# Swaps in a minibinder against a Planctomycetota chemotaxis protein

A phenylalanine stands out on this helical site, set among aliphatic side chains and flanking glutamates. It belongs to the target, a chemotaxis protein from Planctomycetota.

Target sequence: MKKPNAKQVSDPTKAVVAIDKKLKDFDKQFKALTTGFSSMMKSFGAVTKKIDALGKRIEILEKLSTSSEKALESDKKQMESALKNFIDIGKRIESGIKDLTVKDEGIKDVAKKVNNIEKNLELLRSGFEAMENDIGEIEDTNEEVLDIAEQIQDSLEEDEMY

Starting minibinder, 87 residues: MTKADKAKAEFERRFGAAAREGDALTAQLDATPPEDYKEQVRLRVAILRVKREEIRLLKEYNKGLHAINDELEREMLGEDEEEEKNS

Here is the predicted structure of the unmutated complex.
């Protein structure tokens, strides 16, 4: 069992080639890992710089937001004062329009009522004149009957004297 | 209470009293024998005098309301004069 492989003695050359191939593969993998780490470190650095830049942008935005908030608060106070003034002016105008409308409609309504009252007073005057005439007719009739009755009464009293 | 309301109340009081007197006299007339000519005539004269008083009250009331109507017309005219002067 000892035909050592003559090809194994040639095989030292084959073993060296096999080891050399493995070392090249190892170097290739190690170089790829080193290149990968370098690329990762470069990308990490780029991300870190982006985070730093975003941090500064956030700080700038915070400073602008504070200035905008202060300006908005001042504008809000001015707007609240103007709105209060517009509401007060609006109430005064509404009250004035309401008062003018009531006075104008009231004057027209009073004029209409005065005209109606005048017409009704004319009708009542005509009624009182007609009633005066009717009373006069009844008065005349009652006096005529009363005169006759009194003459009869006087005649009956004269007969008693006898 | 308006002037017209007061006039109405006073008229109704006085006219009602006269009407009650007339009713009483009419009841006496109805109870008097028809043959009692002297009493029949006396009561009719009395009733006619009550009617004369009722007529006088109607005349007074009508005249009073007419005067109130005239006064109201003058007040409306006087109000117009006041507005003209204040203009």
């Amino acid at each position: 069992m000892k035909k050592p492989n003559a090809k194994q003695v040639s095989d030292p050359t084959k073993a060296v080639v096999a080891i050399d191939k493995k070392l090249k593969d190892f170097d290739k993998q190690f170089k790829a890992l080193t290149t990968g780490f370098s690329s990762m470190m470069k990308s990490f650095g780029a991300v870190t710089k982006k985070i730093d830049a975003l941090g500064k942008r956030i700080e700038i935005l915070e400073k602008l937001s504070t200035s905008s908030e202060k300006a908005l608060e001042s504008d809000k106070k001015q707007m609240e004062s103007a709105l209060k003034n517009f509401i007060d002016i609006g109430k005064r105008i509404e009250s004035g329009i309401k008062d003018l409308t009531v006075k104008d409609e009231g004057i027209k309504d009073v004029a209409k009522k005065v005209n109606n009252i005048e017409k009704n007073l004319e009708l009542l005057r005509s009624g009182f004149e007609a009633m005066e005439n009717d009373i006069g007719e009844i008065e005349d009739t009652n006096e005529e009957v009363l005169d006759i009755a009194e003459q009869i009464q006087d005649s009956l009293e004269e007969d008693e004297m006898y | 209470m308006t002037k017209a309301d007061k006039a109405k109340a006073e008229f109704e009081r006085r006219f009602g009293a006269a009407a009650r007197e007339g009713d009483a006299l009419t009841a006496q007339l109805d109870a008097t024998p028809p043959e009692d000519y002297k009493e029949q005539v006396r009561l009719r004269v009395a009733i006619l005098r009550v009617k004369r008083e009722e007529i006088r009250l109607l005349k007074e009331y009508n005249k009073g309301l007419h005067a109130i109507n005239d006064e109201l017309e003058r007040e409306m005219l006087g109000e117009d004069e006041e507005e003209e002067k204040n203009s």

All structures and binding changes here are computed, not measured. Each round applies swaps to the best binder so far, the incumbent, and they carry forward only where stated.

1. L48V and L58N alter the binder's second helix. Leu48 lies against target Val145 and Leu146, with a backbone hydrogen bond to Asn142, while Leu58 grazes target Ile135. With both swaps, predicted binding weakens sharply. No reliable pose emerges. Lost nonpolar packing is a plausible cause, at either position.

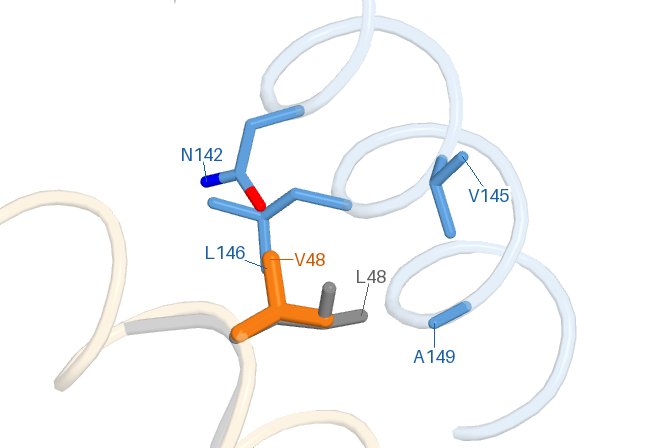
L48V beside target Asn142, Val145 and Leu146, with the old side chain gray, the new one orange and the target's residues blue. Each close-up shows one of several predicted models, with close polar atoms joined by dashes; only those that persist from model to model count as bonds in the text.

2. R52Y replaces the binder arginine that forms a salt bridge with target Glu143. The prediction is a much worse binder. It cannot be placed with confidence, perhaps because neutral tyrosine cannot supply the charge this acidic stretch favors.

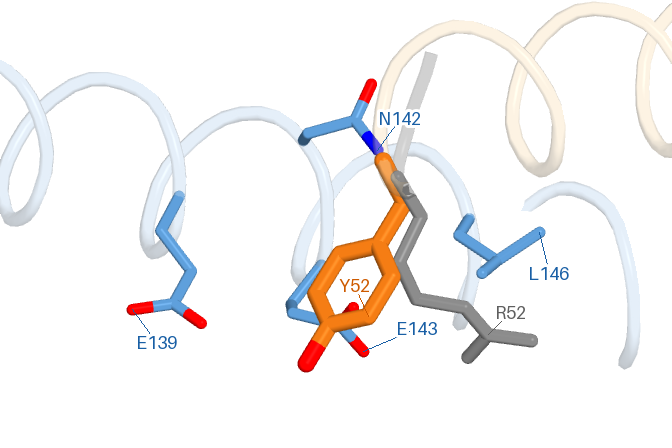
R52Y near target Glu139, Asn142, Glu143 and Leu146.

3. R52W changes the same salt-bridging arginine, and M76T shortens a methionine resting on target Val114, Ile117 and Glu118. Modelled affinity stands far below the incumbent's. The pose is again unresolved. Losing the charge at 52 could suffice, given round 2, though threonine may contribute.

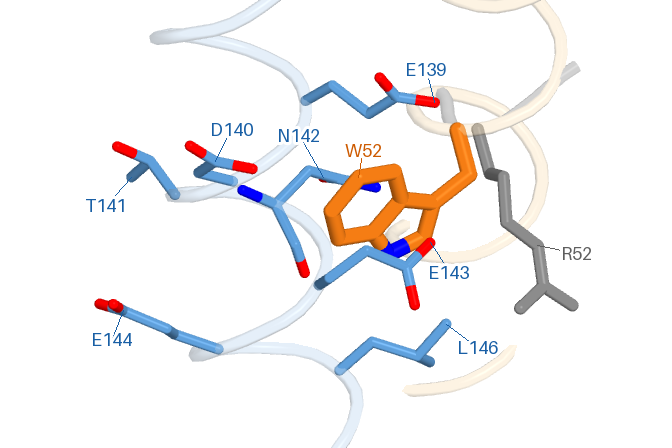
R52W near target Glu139, Asn142, Glu143 and Leu146.

4. E73M replaces a glutamate that touches target Leu121 and pairs with Arg125. Think of it as a predicted upgrade to binding, and it carries forward. Met73 lies against target Leu121, Glu122 and Arg125. A nonpolar chain probably suits the leucine and its neighbors' carbon stems well enough to outweigh the lost salt bridge.

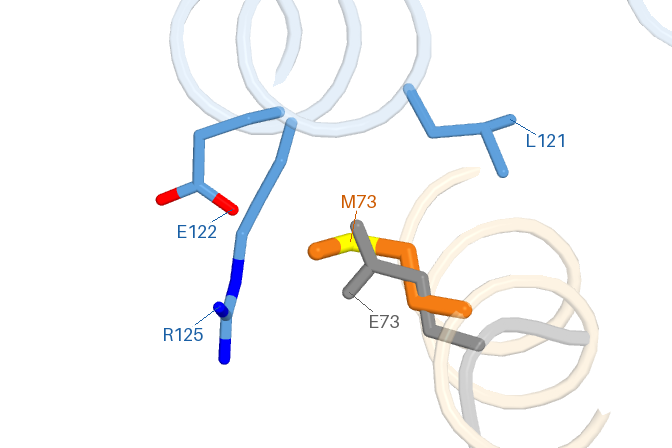
E73M with target Leu121, Glu122 and Arg125.

5. M76Q alters the methionine against target Phe26, Val114, Ile117 and Glu118, while D80N changes a loop residue with no stable contact. Scoring suggests essentially unchanged binding. The pose shifts, Gln76 only brushes the target, and Asn80 hydrogen bonds to target Glu118. The new bond may offset poorer packing.

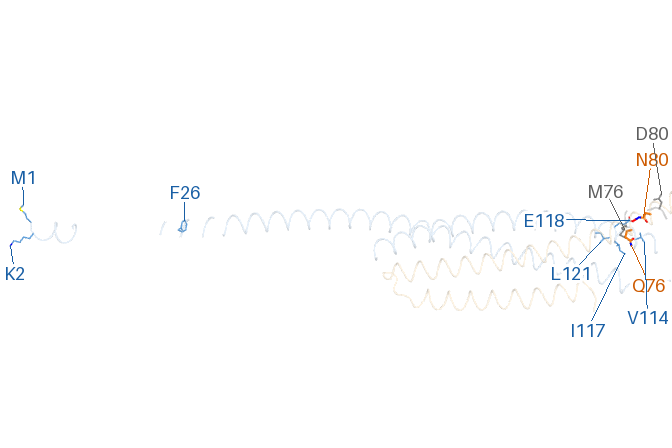
M76Q and D80N with target Phe26, Val114, Ile117, Glu118 and Leu121.

6. D30S replaces a first-helix aspartate paired with target Arg57, and I55K an isoleucine against target Ile138, Glu139 and Asn142. With these swaps, computed binding weakens. There is no dependable pose to inspect. Removing the salt bridge or putting a charge among nonpolar residues could each be responsible.

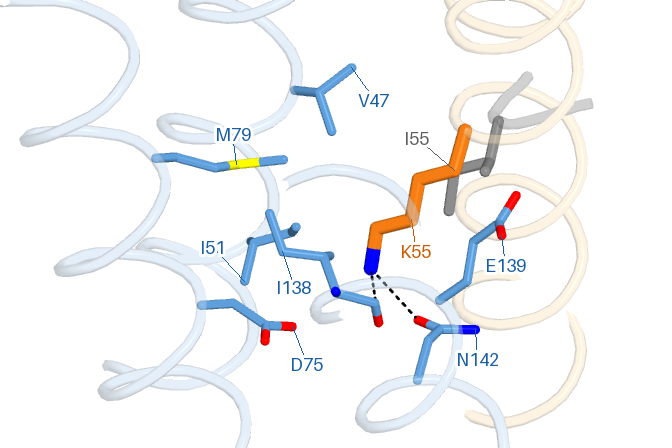
I55K among target Val47, Ile51, Ile138, Glu139 and Asn142.

7. L29Y enlarges a leucine that skims target Arg57. Y61Q replaces a tyrosine that touches target Gly36 and Met40 and hydrogen bonds to the glycine's backbone. The pair is predicted to be neutral. In a shifted pose, Tyr29 hydrogen bonds to target Asp20, Gln61 meets target Phe37, and the binder's first helix gains packing on target Phe37 and Met41. These contacts may compensate for the tyrosine's.

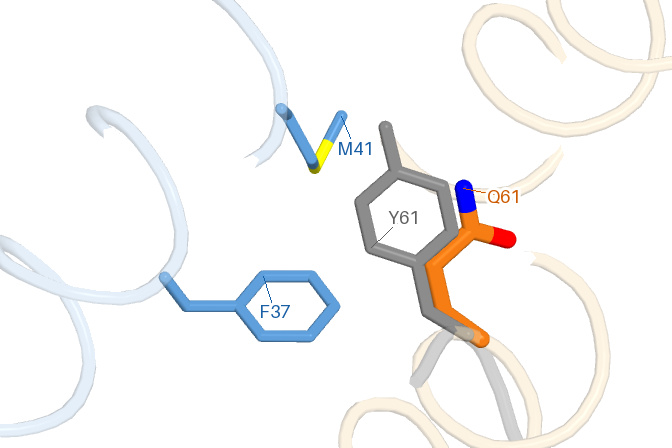
Y61Q with target Phe37 and Met41.

8. E54Y replaces the partner of target Lys50, and I55M the isoleucine on target Ile138, Glu139 and Asn142. Predicted affinity stands about level with the incumbent's. The pose moves, leaving Tyr54 without a lasting contact and Met55 against target Ile135, Ile138 and Glu139. The salt bridge seems dispensable, and methionine probably preserves the nonpolar fit.

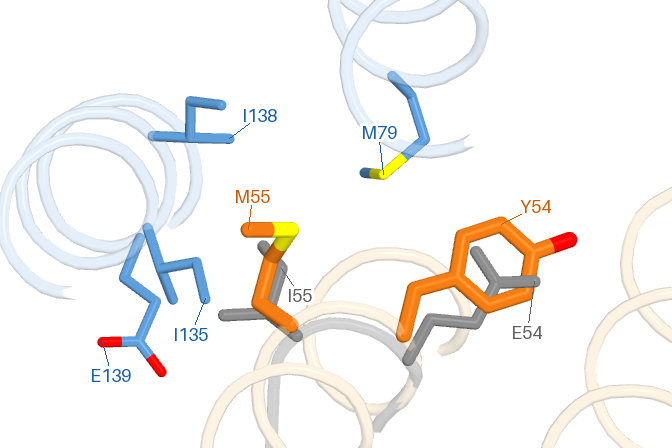
I55M and E54Y with target Met79, Ile135, Ile138 and Glu139.

9. V45H changes a valine on target Leu146, Ala149 and Glu150, and L48G a leucine on target Val145 and Leu146. Think of the pair as a modelled downgrade. His45 adds contact with target Gln153 and a hydrogen bond to Glu150, but Gly48 keeps only its backbone bond, and binder Arg49 loses its packing and its salt bridge to target Glu150. Those losses likely outweigh the gains.

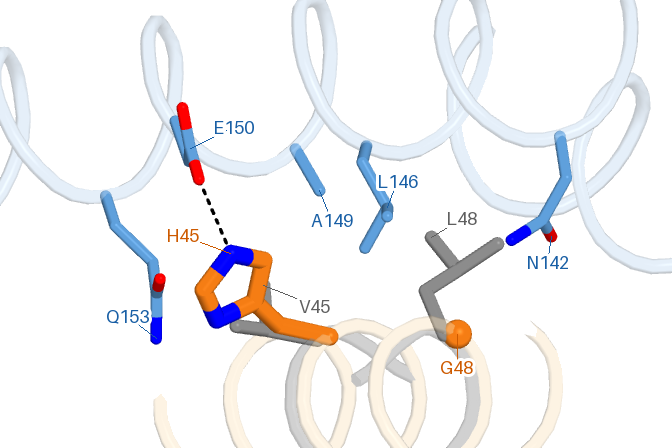
V45H and L48G with target Asn142, Leu146, Ala149, Glu150 and Gln153.

10. K38H and R49I replace basic residues paired with target Glu160 and Glu150, respectively. Scoring suggests poorer binding. His38 still touches target Glu160 and Ile49 target Leu146, but both salt bridges vanish. This acidic helix apparently favors positive partners.

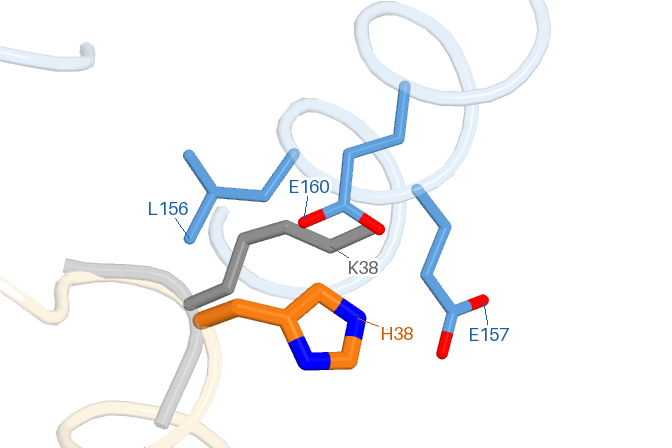
K38H with target Leu156, Glu157 and Glu160.

11. F15L shrinks a residue lying on target Ser43 and Val47, and E54V replaces the partner of target Lys50. With both, predicted binding holds steady. Leu15 scarcely reaches target Ser43, while Val54 settles on target Val47, possibly taking over from the ring.

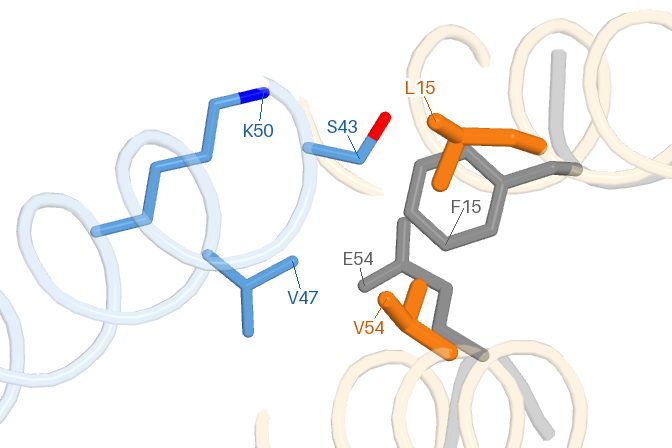
F15L and E54V with target Ser43, Val47 and Lys50.

12. V45I extends the valine on target Leu146, Ala149 and Glu150, while K51I replaces a lysine lying against target Lys50. The prediction is a better binder, and both swaps carry forward. Ile45 also reaches target Gln153, and the binder's Ile51 meets target Lys50, Ile51 and Asn142. Fuller packing and relief of charge repulsion may both help, but their shares cannot be separated.

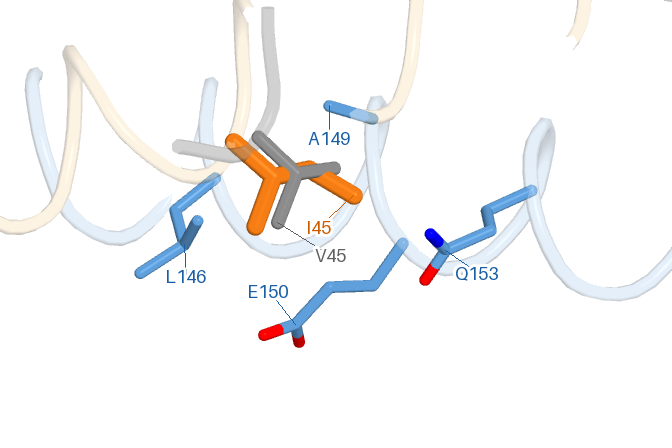
V45I with target Leu146, Ala149, Glu150 and Gln153.

13. M76F replaces the methionine on target Phe26, Ile117 and Glu118. Computed affinity stands roughly level with the incumbent's. Phe76 contacts target Leu23, Phe26, Val114 and Ile117, while binder Leu72 loses target Leu121. The ring seems to trade one set of contacts for another.

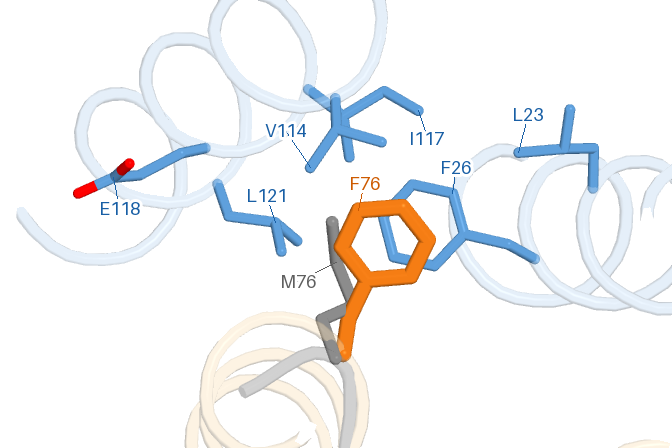
M76F among target Leu23, Phe26, Val114 and Ile117.

14. E12D shortens a glutamate hydrogen bonded to target Ser39. L58R changes a leucine now nestled among target Ser43, Phe44, Val47 and Ile135. Think of this as a large predicted downgrade. No convincing pose remains. Arginine probably fits poorly in that mostly nonpolar pocket, although the shorter acid may also cost something.

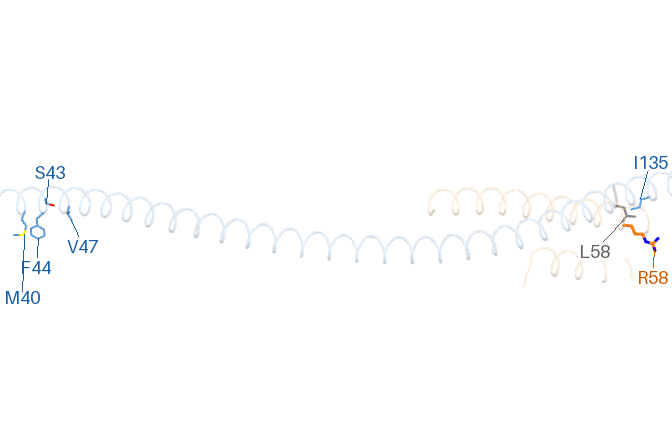
L58R among target Met40, Ser43, Phe44, Val47 and Ile135.

15. Y61F removes the hydroxyl from the tyrosine that touches target Met40 and bonds to the Gly36 backbone. Scoring suggests poorer binding. Phe61 holds no persistent contact, and binder Ile55 and Leu58 lose target Val47. The hydroxyl likely holds the ring in place; glutamine's tolerance in round 7 comes with a second swap and a different pose.

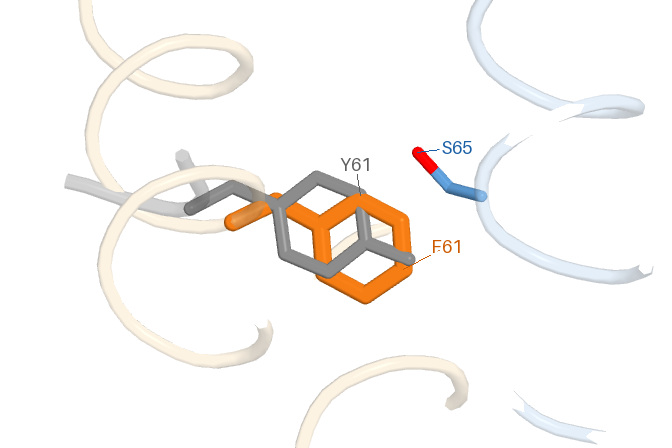
Y61F with target Ser65.

16. K38G removes the lysine paired with target Glu160, and L65Q replaces a leucine against target Leu33, Gly36 and Phe128, the site's prominent phenylalanine. With these swaps, modelled binding weakens greatly. The pose is uncertain, so the lost salt bridge and a polar amide on a nonpolar patch both remain possible causes.

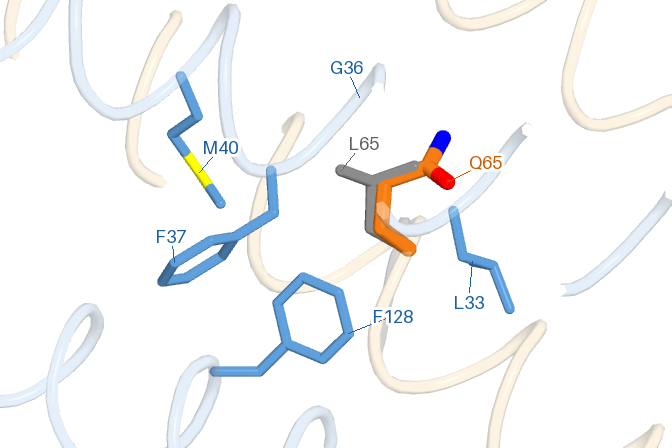
L65Q among target Leu33, Gly36, Phe37, Met40 and Phe128.

17. R44S replaces an arginine lying against target Arg57, and H66F a histidine on target Phe128 and Glu129. The prediction is a much better binder, and both swaps carry forward. Ser44 lightly touches target Leu54 and Ile58, while Phe66 covers target Arg125, Phe128 and Glu129. Less repulsion and a more hydrophobic ring are likely contributors, though neither is tested alone.

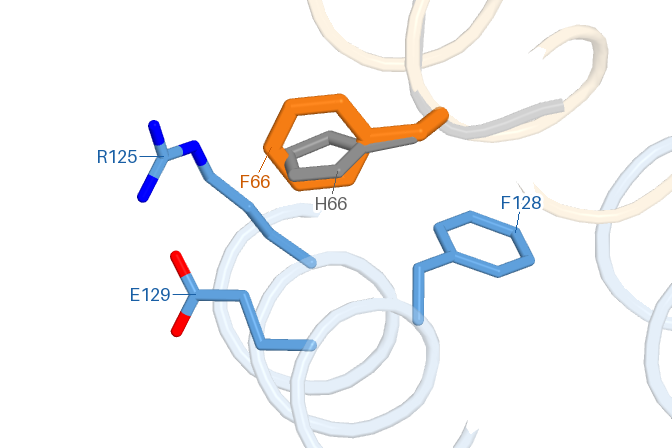
H66F with target Arg125, Phe128 and Glu129.

18. M73L replaces the methionine that now touches only target Leu121. Scoring suggests about the same binding. Leu73 keeps that contact, so either nonpolar side chain appears to serve.

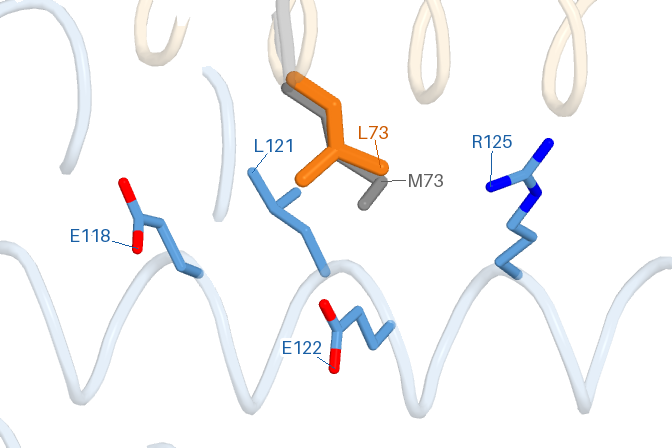
M73L with target Glu118, Leu121, Glu122 and Arg125.

The best design is the incumbent from round 17, carrying R44S, V45I, K51I, H66F and E73M. Its interface is modelled with confidence, and it is predicted to bind far better than the start.

Final sequence: MTKADKAKAEFERRFGAAAREGDALTAQLDATPPEDYKEQVRLSIAILRVIREEIRLLKEYNKGLFAINDELMREMLGEDEEEEKNS

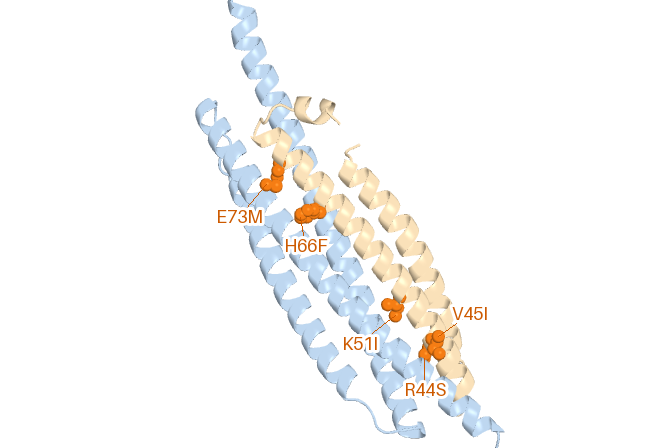
The final complex, with the target pale blue, the binder pale orange and side chains that differ from the start as orange spheres.

The predictions favor a binder whose second helix carries most of the interface, with aliphatic side chains at 45, 48, 51, 55, 58, 65 and 73, phenylalanine at 66 against target Phe128, and tyrosine at 61 reaching the backbone of target Gly36. They also favor positive charges at binder 38, 49 and 52, opposite target Glu160, Glu150 and Glu143. Single swaps support the choices at 52, 61 and 73, while the rest are inferred from pairs. Binder positions 54 and 76 appear more tolerant.

The predictions argue against positive charges at binder 44 and 51, which face target Arg57 and Lys50, and against aromatic rings at 52. They also disfavor trimming Leu48 or putting polar or charged side chains at 55, 58 and 65.